Reading a minibinder's interface with a circadian clock protein

A valine sits in a largely nonpolar loop of our target, a circadian clock protein, with charged and polar residues nearby. We start from a helical minibinder of 93 residues and compare each variant with the baseline, the best design so far. Every structure here is computed, and every statement about binding is a prediction rather than a measurement.

Target sequence: MTAAAMEQDGYNLRLYVAGQTPKSVAALANLKKLCETHLPGRYTIEVIDLMKDPALAQRDQIVAIPTLIRQLPEPLKRIIGDLSNAEKVLVGLDIAPS

Starting binder: SEEELEEIEKEFEEALKEFKKNEGKKSKEELKIGKKALKLLAKLMKILAKKNGVEVDEDNFEEAFYVYMKLPGKEAYEVLEKALKAYYEEYKR

Predicted structure:
Amino acid sequence: MTAAAMEQDGYNLRLYVAGQTPKSVAALANLKKLCETHLPGRYTIEVIDLMKDPALAQRDQIVAIPTLIRQLPEPLKRIIGDLSNAEKVLVGLDIAPS
Amino acid sequence: SEEELEEIEKEFEEALKEFKKNEGKKSKEELKIGKKALKLLAKLMKILAKKNGVEVDEDNFEEAFYVYMKLPGKEAYEVLEKALKAYYEEYKR
Repeated sequence: MTAAAMEQDGYNLRLYVAGQTPKSVAALANLKKLCETHLPGRYTIEVIDLMKDPALAQRDQIVAIPTLIRQLPEPLKRIIGDLSNAEKVLVGLDIAPS
Repeated sequence: SEEELEEIEKEFEEALKEFKKNEGKKSKEELKIGKKALKLLAKLMKILAKKNGVEVDEDNFEEAFYVYMKLPGKEAYEVLEKALKAYYEEYKR
């Protein structure tokens, strides 16, 4: 049921981090809280640790850490920072509060 | 201003040229030049992002710098140049 709901209007999110820094840990925690509140059952989060695979910074053109990328729905959106301001993150991801 | 943006872009390009000459050496000079280039990129992105109502922090770019220092030399240069172009085009709209 939950997986089927993600087929059409789910959010595919990537969070690029560099190790377990305070900003990276905070960004992931903030993202998870935001998604459970506003996108329950409608999201996936992939965490990419650029210290483990730095070449992904080149491929995905990451110039700031942490960076959140919404791959779906299109168009692609990028948000930089620890994601502590939920209102700005929701606007940046084009998510209506509900 | 447009003049301020052009001046920062020129300084950034000069910093990239110096970084390219020093890339792969993993020296104190390479580190210093790379940090200068990233600070200039952060200034550019602050100007461009603010036009779109988005604020960015210079610390976010500094964290990324250490990732690029682990890339092979010429890949770090290519990443910085491509990222500037992509962010500039995205935010210029």

Substitutions are always in the binder, and target residues are identified as such.

Does F61Y/V79I/Y87I make the binder stick better? No, predicted binding worsens. Helix 3 gains a hydroxyl and helix 4 two isoleucines, but neither design docks convincingly, so contacts cannot explain the result.

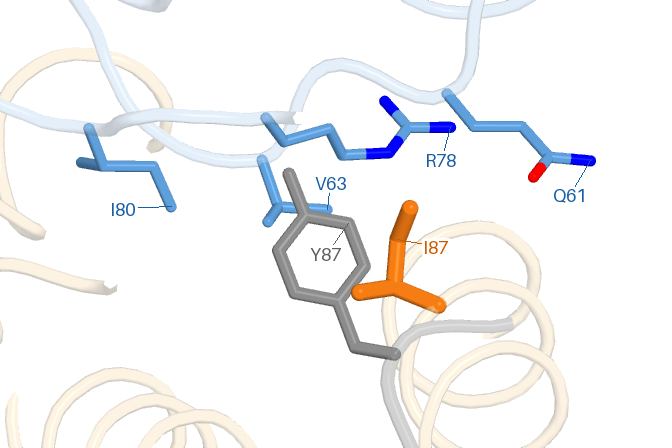
Y87I, with the old side chain gray, the new one orange, and target Q61, V63, R78 and I80 blue. These views use one predicted model apiece and draw its polar contacts as dashes; the description keeps to bonds found in a majority of the models.

Is D59P/L71F/A83R likely to harm binding? Yes, harm is predicted. Proline restricts the backbone in helix 3, while a loop position and helix 4 gain bulk. Without a reliable pose, the cause stays open.

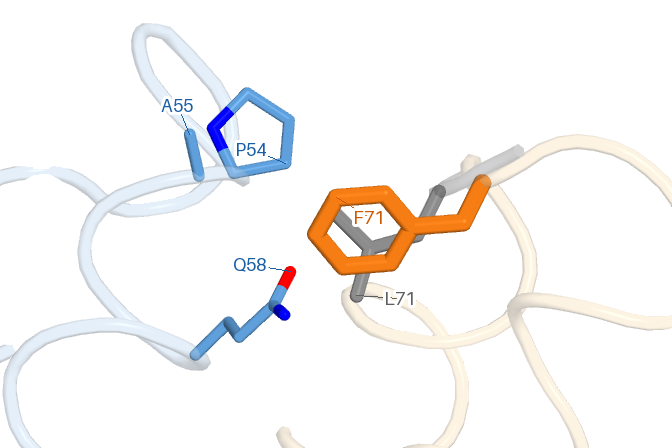
L71F beside target P54, A55 and Q58.

Which way does binding move with N60E/Y68V/A86G? Downward, by prediction. Helix 3 gains a charge and loses a ring, and glycine may loosen helix 4, but there is still no dependable interface to inspect.

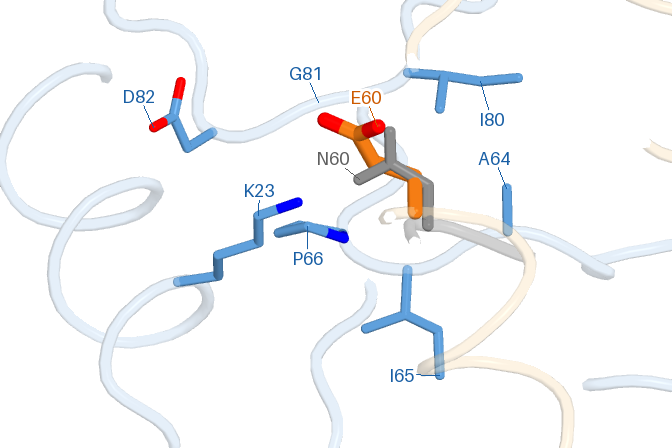
N60E near target K23, A64, I65 and P66.

What is the verdict on D59V/A64D/E78K? Detrimental to predicted binding. These substitutions rearrange charges on helices 3 and 4, and the binder's placement remains uncertain.

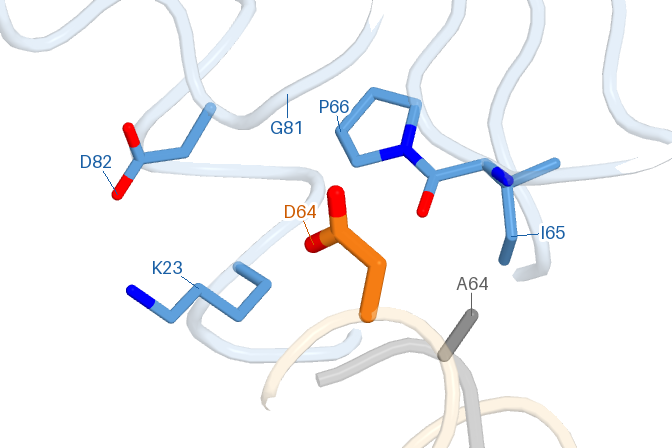
A64D near target K23, I65 and P66, with the old binder laid onto the new pose.

Does Y68A/A83L/Y87L impair binding? Yes, modelled binding suffers. Removing two tyrosines and adding leucines to helix 4 yields no clear pose to interpret. The starting design remains the baseline.

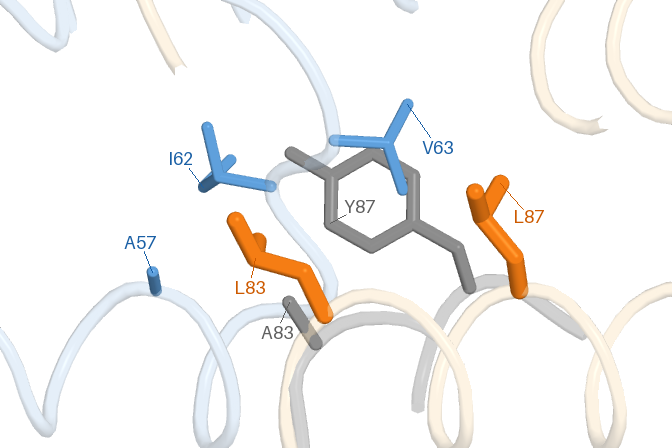
Y87L and A83L near target A57, I62 and V63, with the old binder laid onto the new pose.

Does N60D/Y77F/A86K give a better grip? Yes, predicted binding improves, and a credible pose appears. In helix 3, D60 forms a salt bridge with target K23, rests against target I65 and shares a backbone hydrogen bond with it. In helix 4, K86 hydrogen-bonds to target Q61, while F77 makes no lasting contact.

Aspartate supplies a negative charge that asparagine lacks, which plausibly helps position the binder beside the lysine. Credit nevertheless belongs to the set, and all three substitutions enter the baseline.

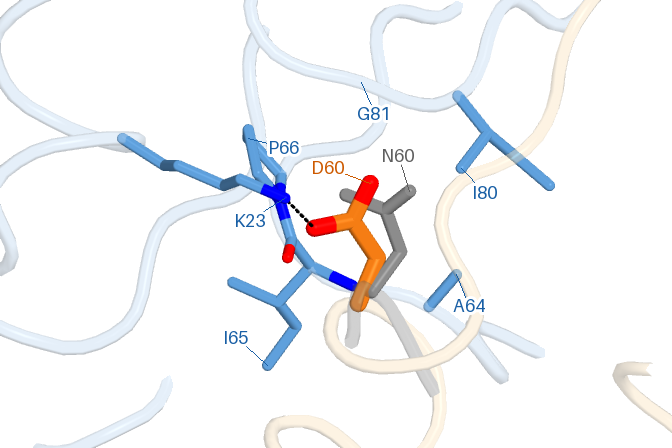
N60D beside target K23, A64 and I65.

Is V67F likely to hurt? Yes, binding is expected to weaken. V67 in helix 3 nestles against target L50, P54 and I65, and with phenylalanine the pose becomes unreliable. Both side chains are nonpolar, so the ring is probably too large for this patch.

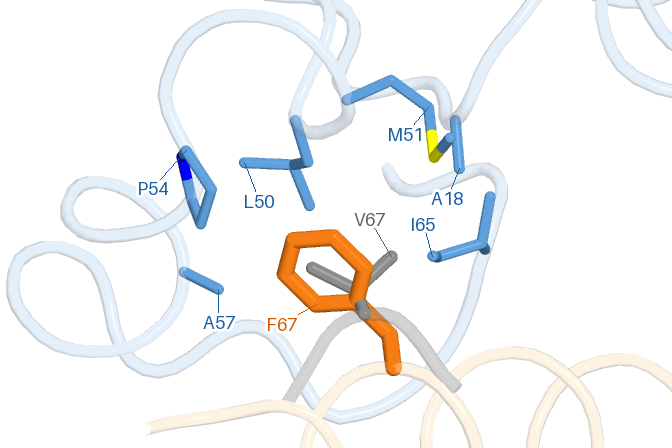
V67F among target L50, M51, P54 and I65.

In which direction does D60E/L71F/V79H take binding? Sharply downward, in the prediction, with no settled pose. In the baseline, D60 pairs with target K23, loop residue L71 lies against target P54 and A55, and V79 in helix 4 meets target Q58. Every replacement is larger, so a poor fit may outweigh keeping the negative charge.

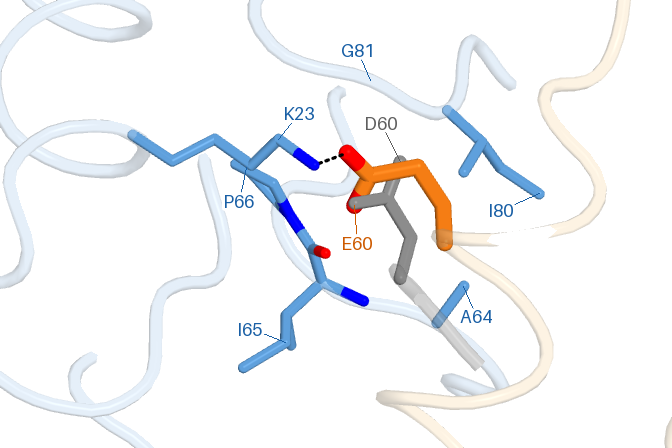
D60E near target K23, I65 and P66.

How should we judge F61I/E63D/E90M? Neutral: predicted binding is about the same, and the baseline stays. In helix 3, F61 presses on target V63 and A64, which isoleucine only grazes. Either acid at binder position 63 just brushes target I65, and position 90 in helix 4 has no steady partner in either design. Lighter nonpolar contact seems tolerable in this combination.

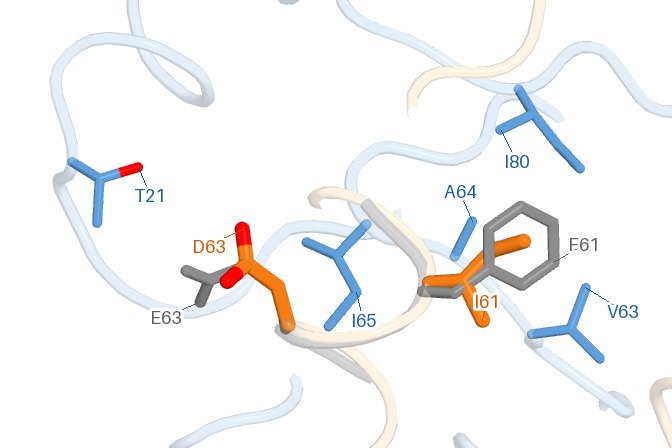
F61I and E63D near target V63, A64 and I65.

Does D60M/L71E/A83M weaken binding? Yes, by prediction, and the docking becomes uncertain. Methionine cannot keep the salt bridge to target K23, and glutamate puts charge where leucine met the nonpolar target P54 and A55. Either could matter, as could enlarging A83, which only skims target V63.

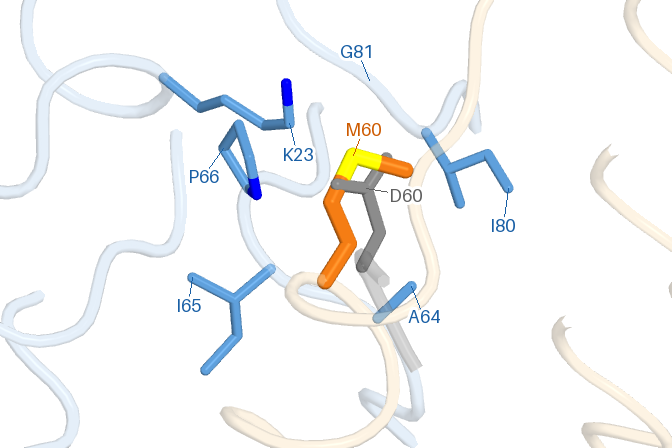
D60M near target K23, A64 and I65.

Does the binder hold on better with D60P/K70W/V79A? No, predicted binding is far worse, with no trustworthy pose. Proline lacks both the charge and the backbone NH of D60, possibly disrupting its links to target K23 and I65. The variant also replaces K70, which lies against target M51 and P54 from helix 3, and shortens the valine touching target Q58.

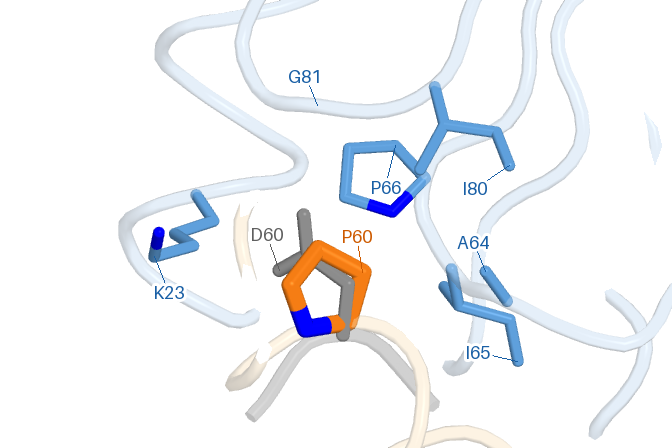
D60P beside target K23, I65 and P66.

Should we expect A64Y to be harmful? Yes, computed binding declines. Binder A64 in helix 3 sits against target V63, A64 and I65, and tyrosine leaves no convincing pose. This lone substitution suggests that the helix approaches the target loop too closely to admit a ring.

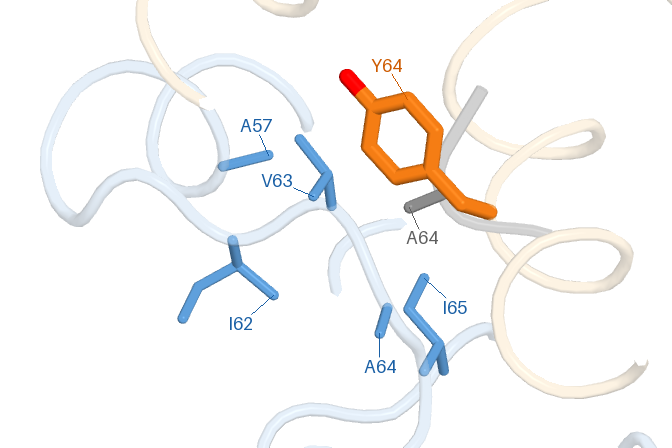
Binder A64Y beside target I62, V63, A64 and I65.

Where does L48K/V54Y/A83V send binding? Strongly upward, by prediction, and this variant becomes the baseline. In helix 4, alanine's faint touch on target V63 gives way to valine packing against target Q61. In a binder loop, Y54 just reaches target I79, where valine had no stable contact. Position 48 in helix 2 has no regular partner before or after.

Elsewhere, D60 now presses against target K23 and Y87 against target Q61, while L84 loses its packing with target V63 and Y87 with target R78. The gain may reflect a resettling of the interface, and no single substitution can claim it.

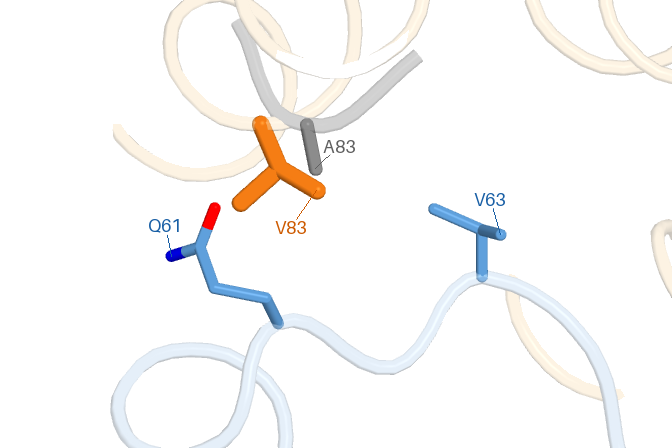
A83V beside target Q61 and V63.

What is the verdict on Y87S? Beneficial to modelled binding, so it is carried forward. Y87 in helix 4 lies against target Q61 and V63 and hydrogen-bonds to the backbone of that glutamine, whereas serine scarcely reaches either.

Yet L38 now meets target V63, K86 leans on target Q61, and E90 forms a salt bridge with target R78, although Y68 loses its packing with target Q58. The smaller side chain probably lets its neighbors fit better. A residue can make good contacts and still be in the way.

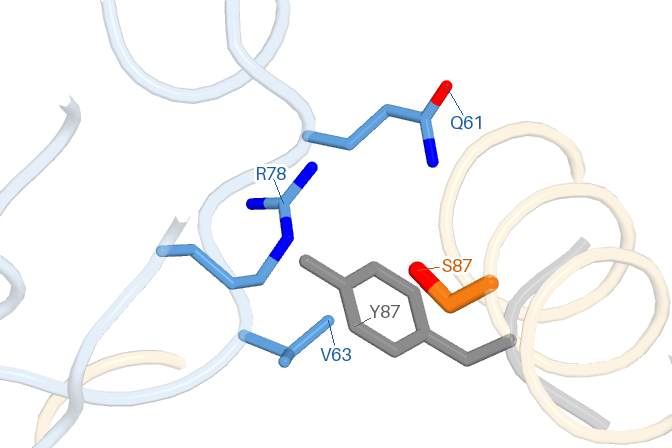
Y87S near target Q61, V63 and R78.

Does Y68L impair binding? Yes, severely, in the prediction. Y68 in helix 3 rests against target A57 and I62 and hydrogen-bonds to their backbone. Leucine has no hydroxyl and only brushes target P54 and A57. Packing also disappears between D60 and target K23, K70 and target P54, and L71 and target A55. Tyrosine's reach and polar tip appear to help seat the whole helix.

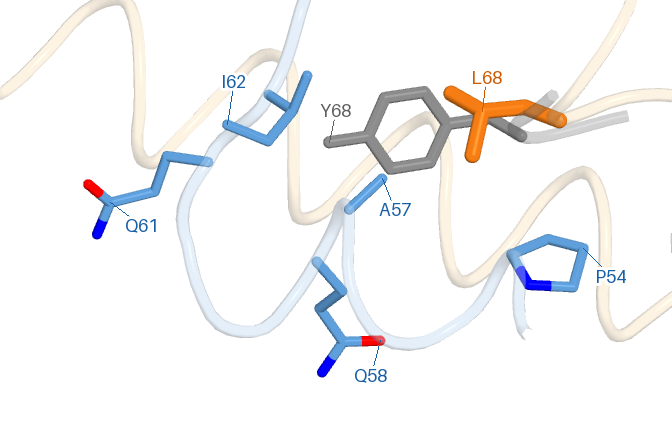
Y68L among target P54, A57, Q58 and I62.

Does F61V/K70P/S87T tighten the binder's hold? No, predicted binding is much worse, and the pose is uncertain. Valine shrinks a side chain that covers target V63, A64 and I80. Proline may distort the end of helix 3, where K70 meets target M51 and P54, and threonine enlarges a serine that grazes target Q61 and V63. Their effects cannot be separated.

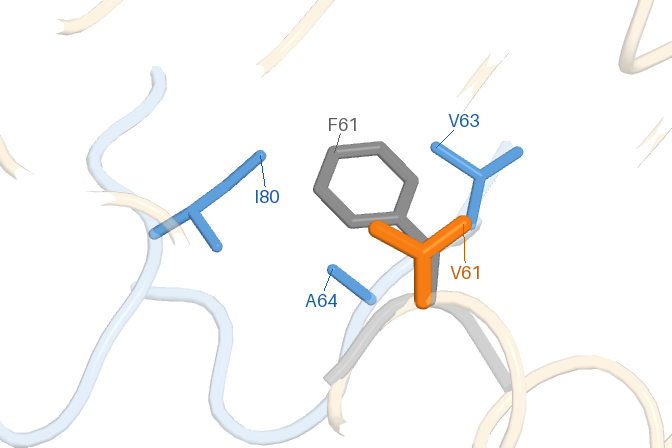
F61V beside target V63, A64 and I80.

Is Y54E/F61I/K70F likely to damage binding? Yes, a large loss is predicted, with no dependable pose. In the current baseline, Y54 lies against target I79 and K88 and hydrogen-bonds to the backbone of target I80, a role glutamate seems poorly shaped to fill. F61I appeared earlier in a neutral variant, so suspicion leans toward Y54E or toward K70F beside target M51 and P54, though the baseline has since changed.

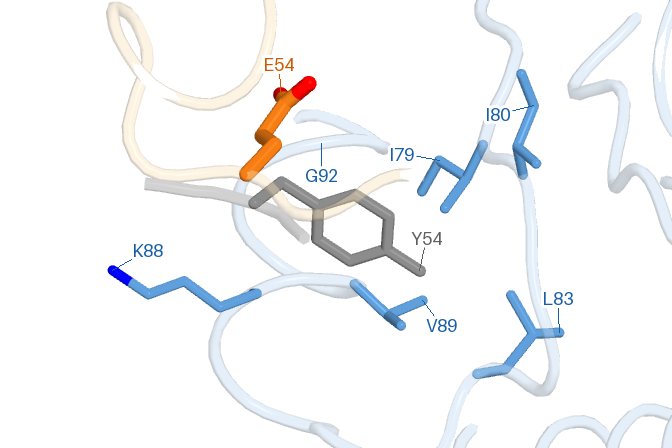
Y54E near target I79, I80 and K88, with the variant laid onto the earlier design's pose.

The best design overall carries L48K/V54Y/N60D/Y77F/A83V/A86K/Y87S. Its interface is confidently modelled, and its predicted binding is far better than at the start.

Final binder: SEEELEEIEKEFEEALKEFKKNEGKKSKEELKIGKKALKLLAKLMKIKAKKNGYEVDEDDFEEAFYVYMKLPGKEAFEVLEKVLKKSYEEYKR

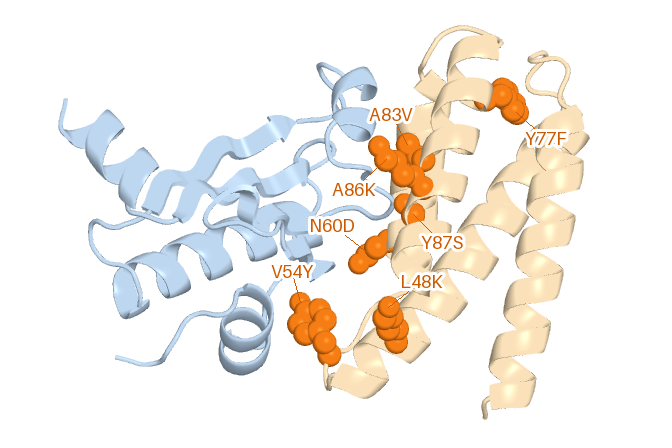
The final complex, with the target pale blue, the binder pale orange, and side chains that differ from the start as orange spheres.

What does this target want? The predictions favor nonpolar cover for target V63, supplied by binder L38, L41, M45, F61 and A64. Along helix 3, they favor aspartate at 60 facing target K23 and I65, small side chains at 64 and 67, and tyrosine at 68 to reach the target backbone. Binder K70 and L71 extend the contact around target P54.

Around that core, the favored design pairs D57 with target K23 and E90 with target R78, and lays Y54 along the target strand at I79 and I80. Compact valines at 79 and 83, together with K86, cover target Q58 and Q61, while serine is preferred to tyrosine at 87.

The clearest predicted liabilities are rings at binder positions 64 and 67, and leucine in place of Y68. Replacing D60, Y54 or K70, or putting proline into helix 3, also looks unfavorable, though that evidence comes only from combined substitutions.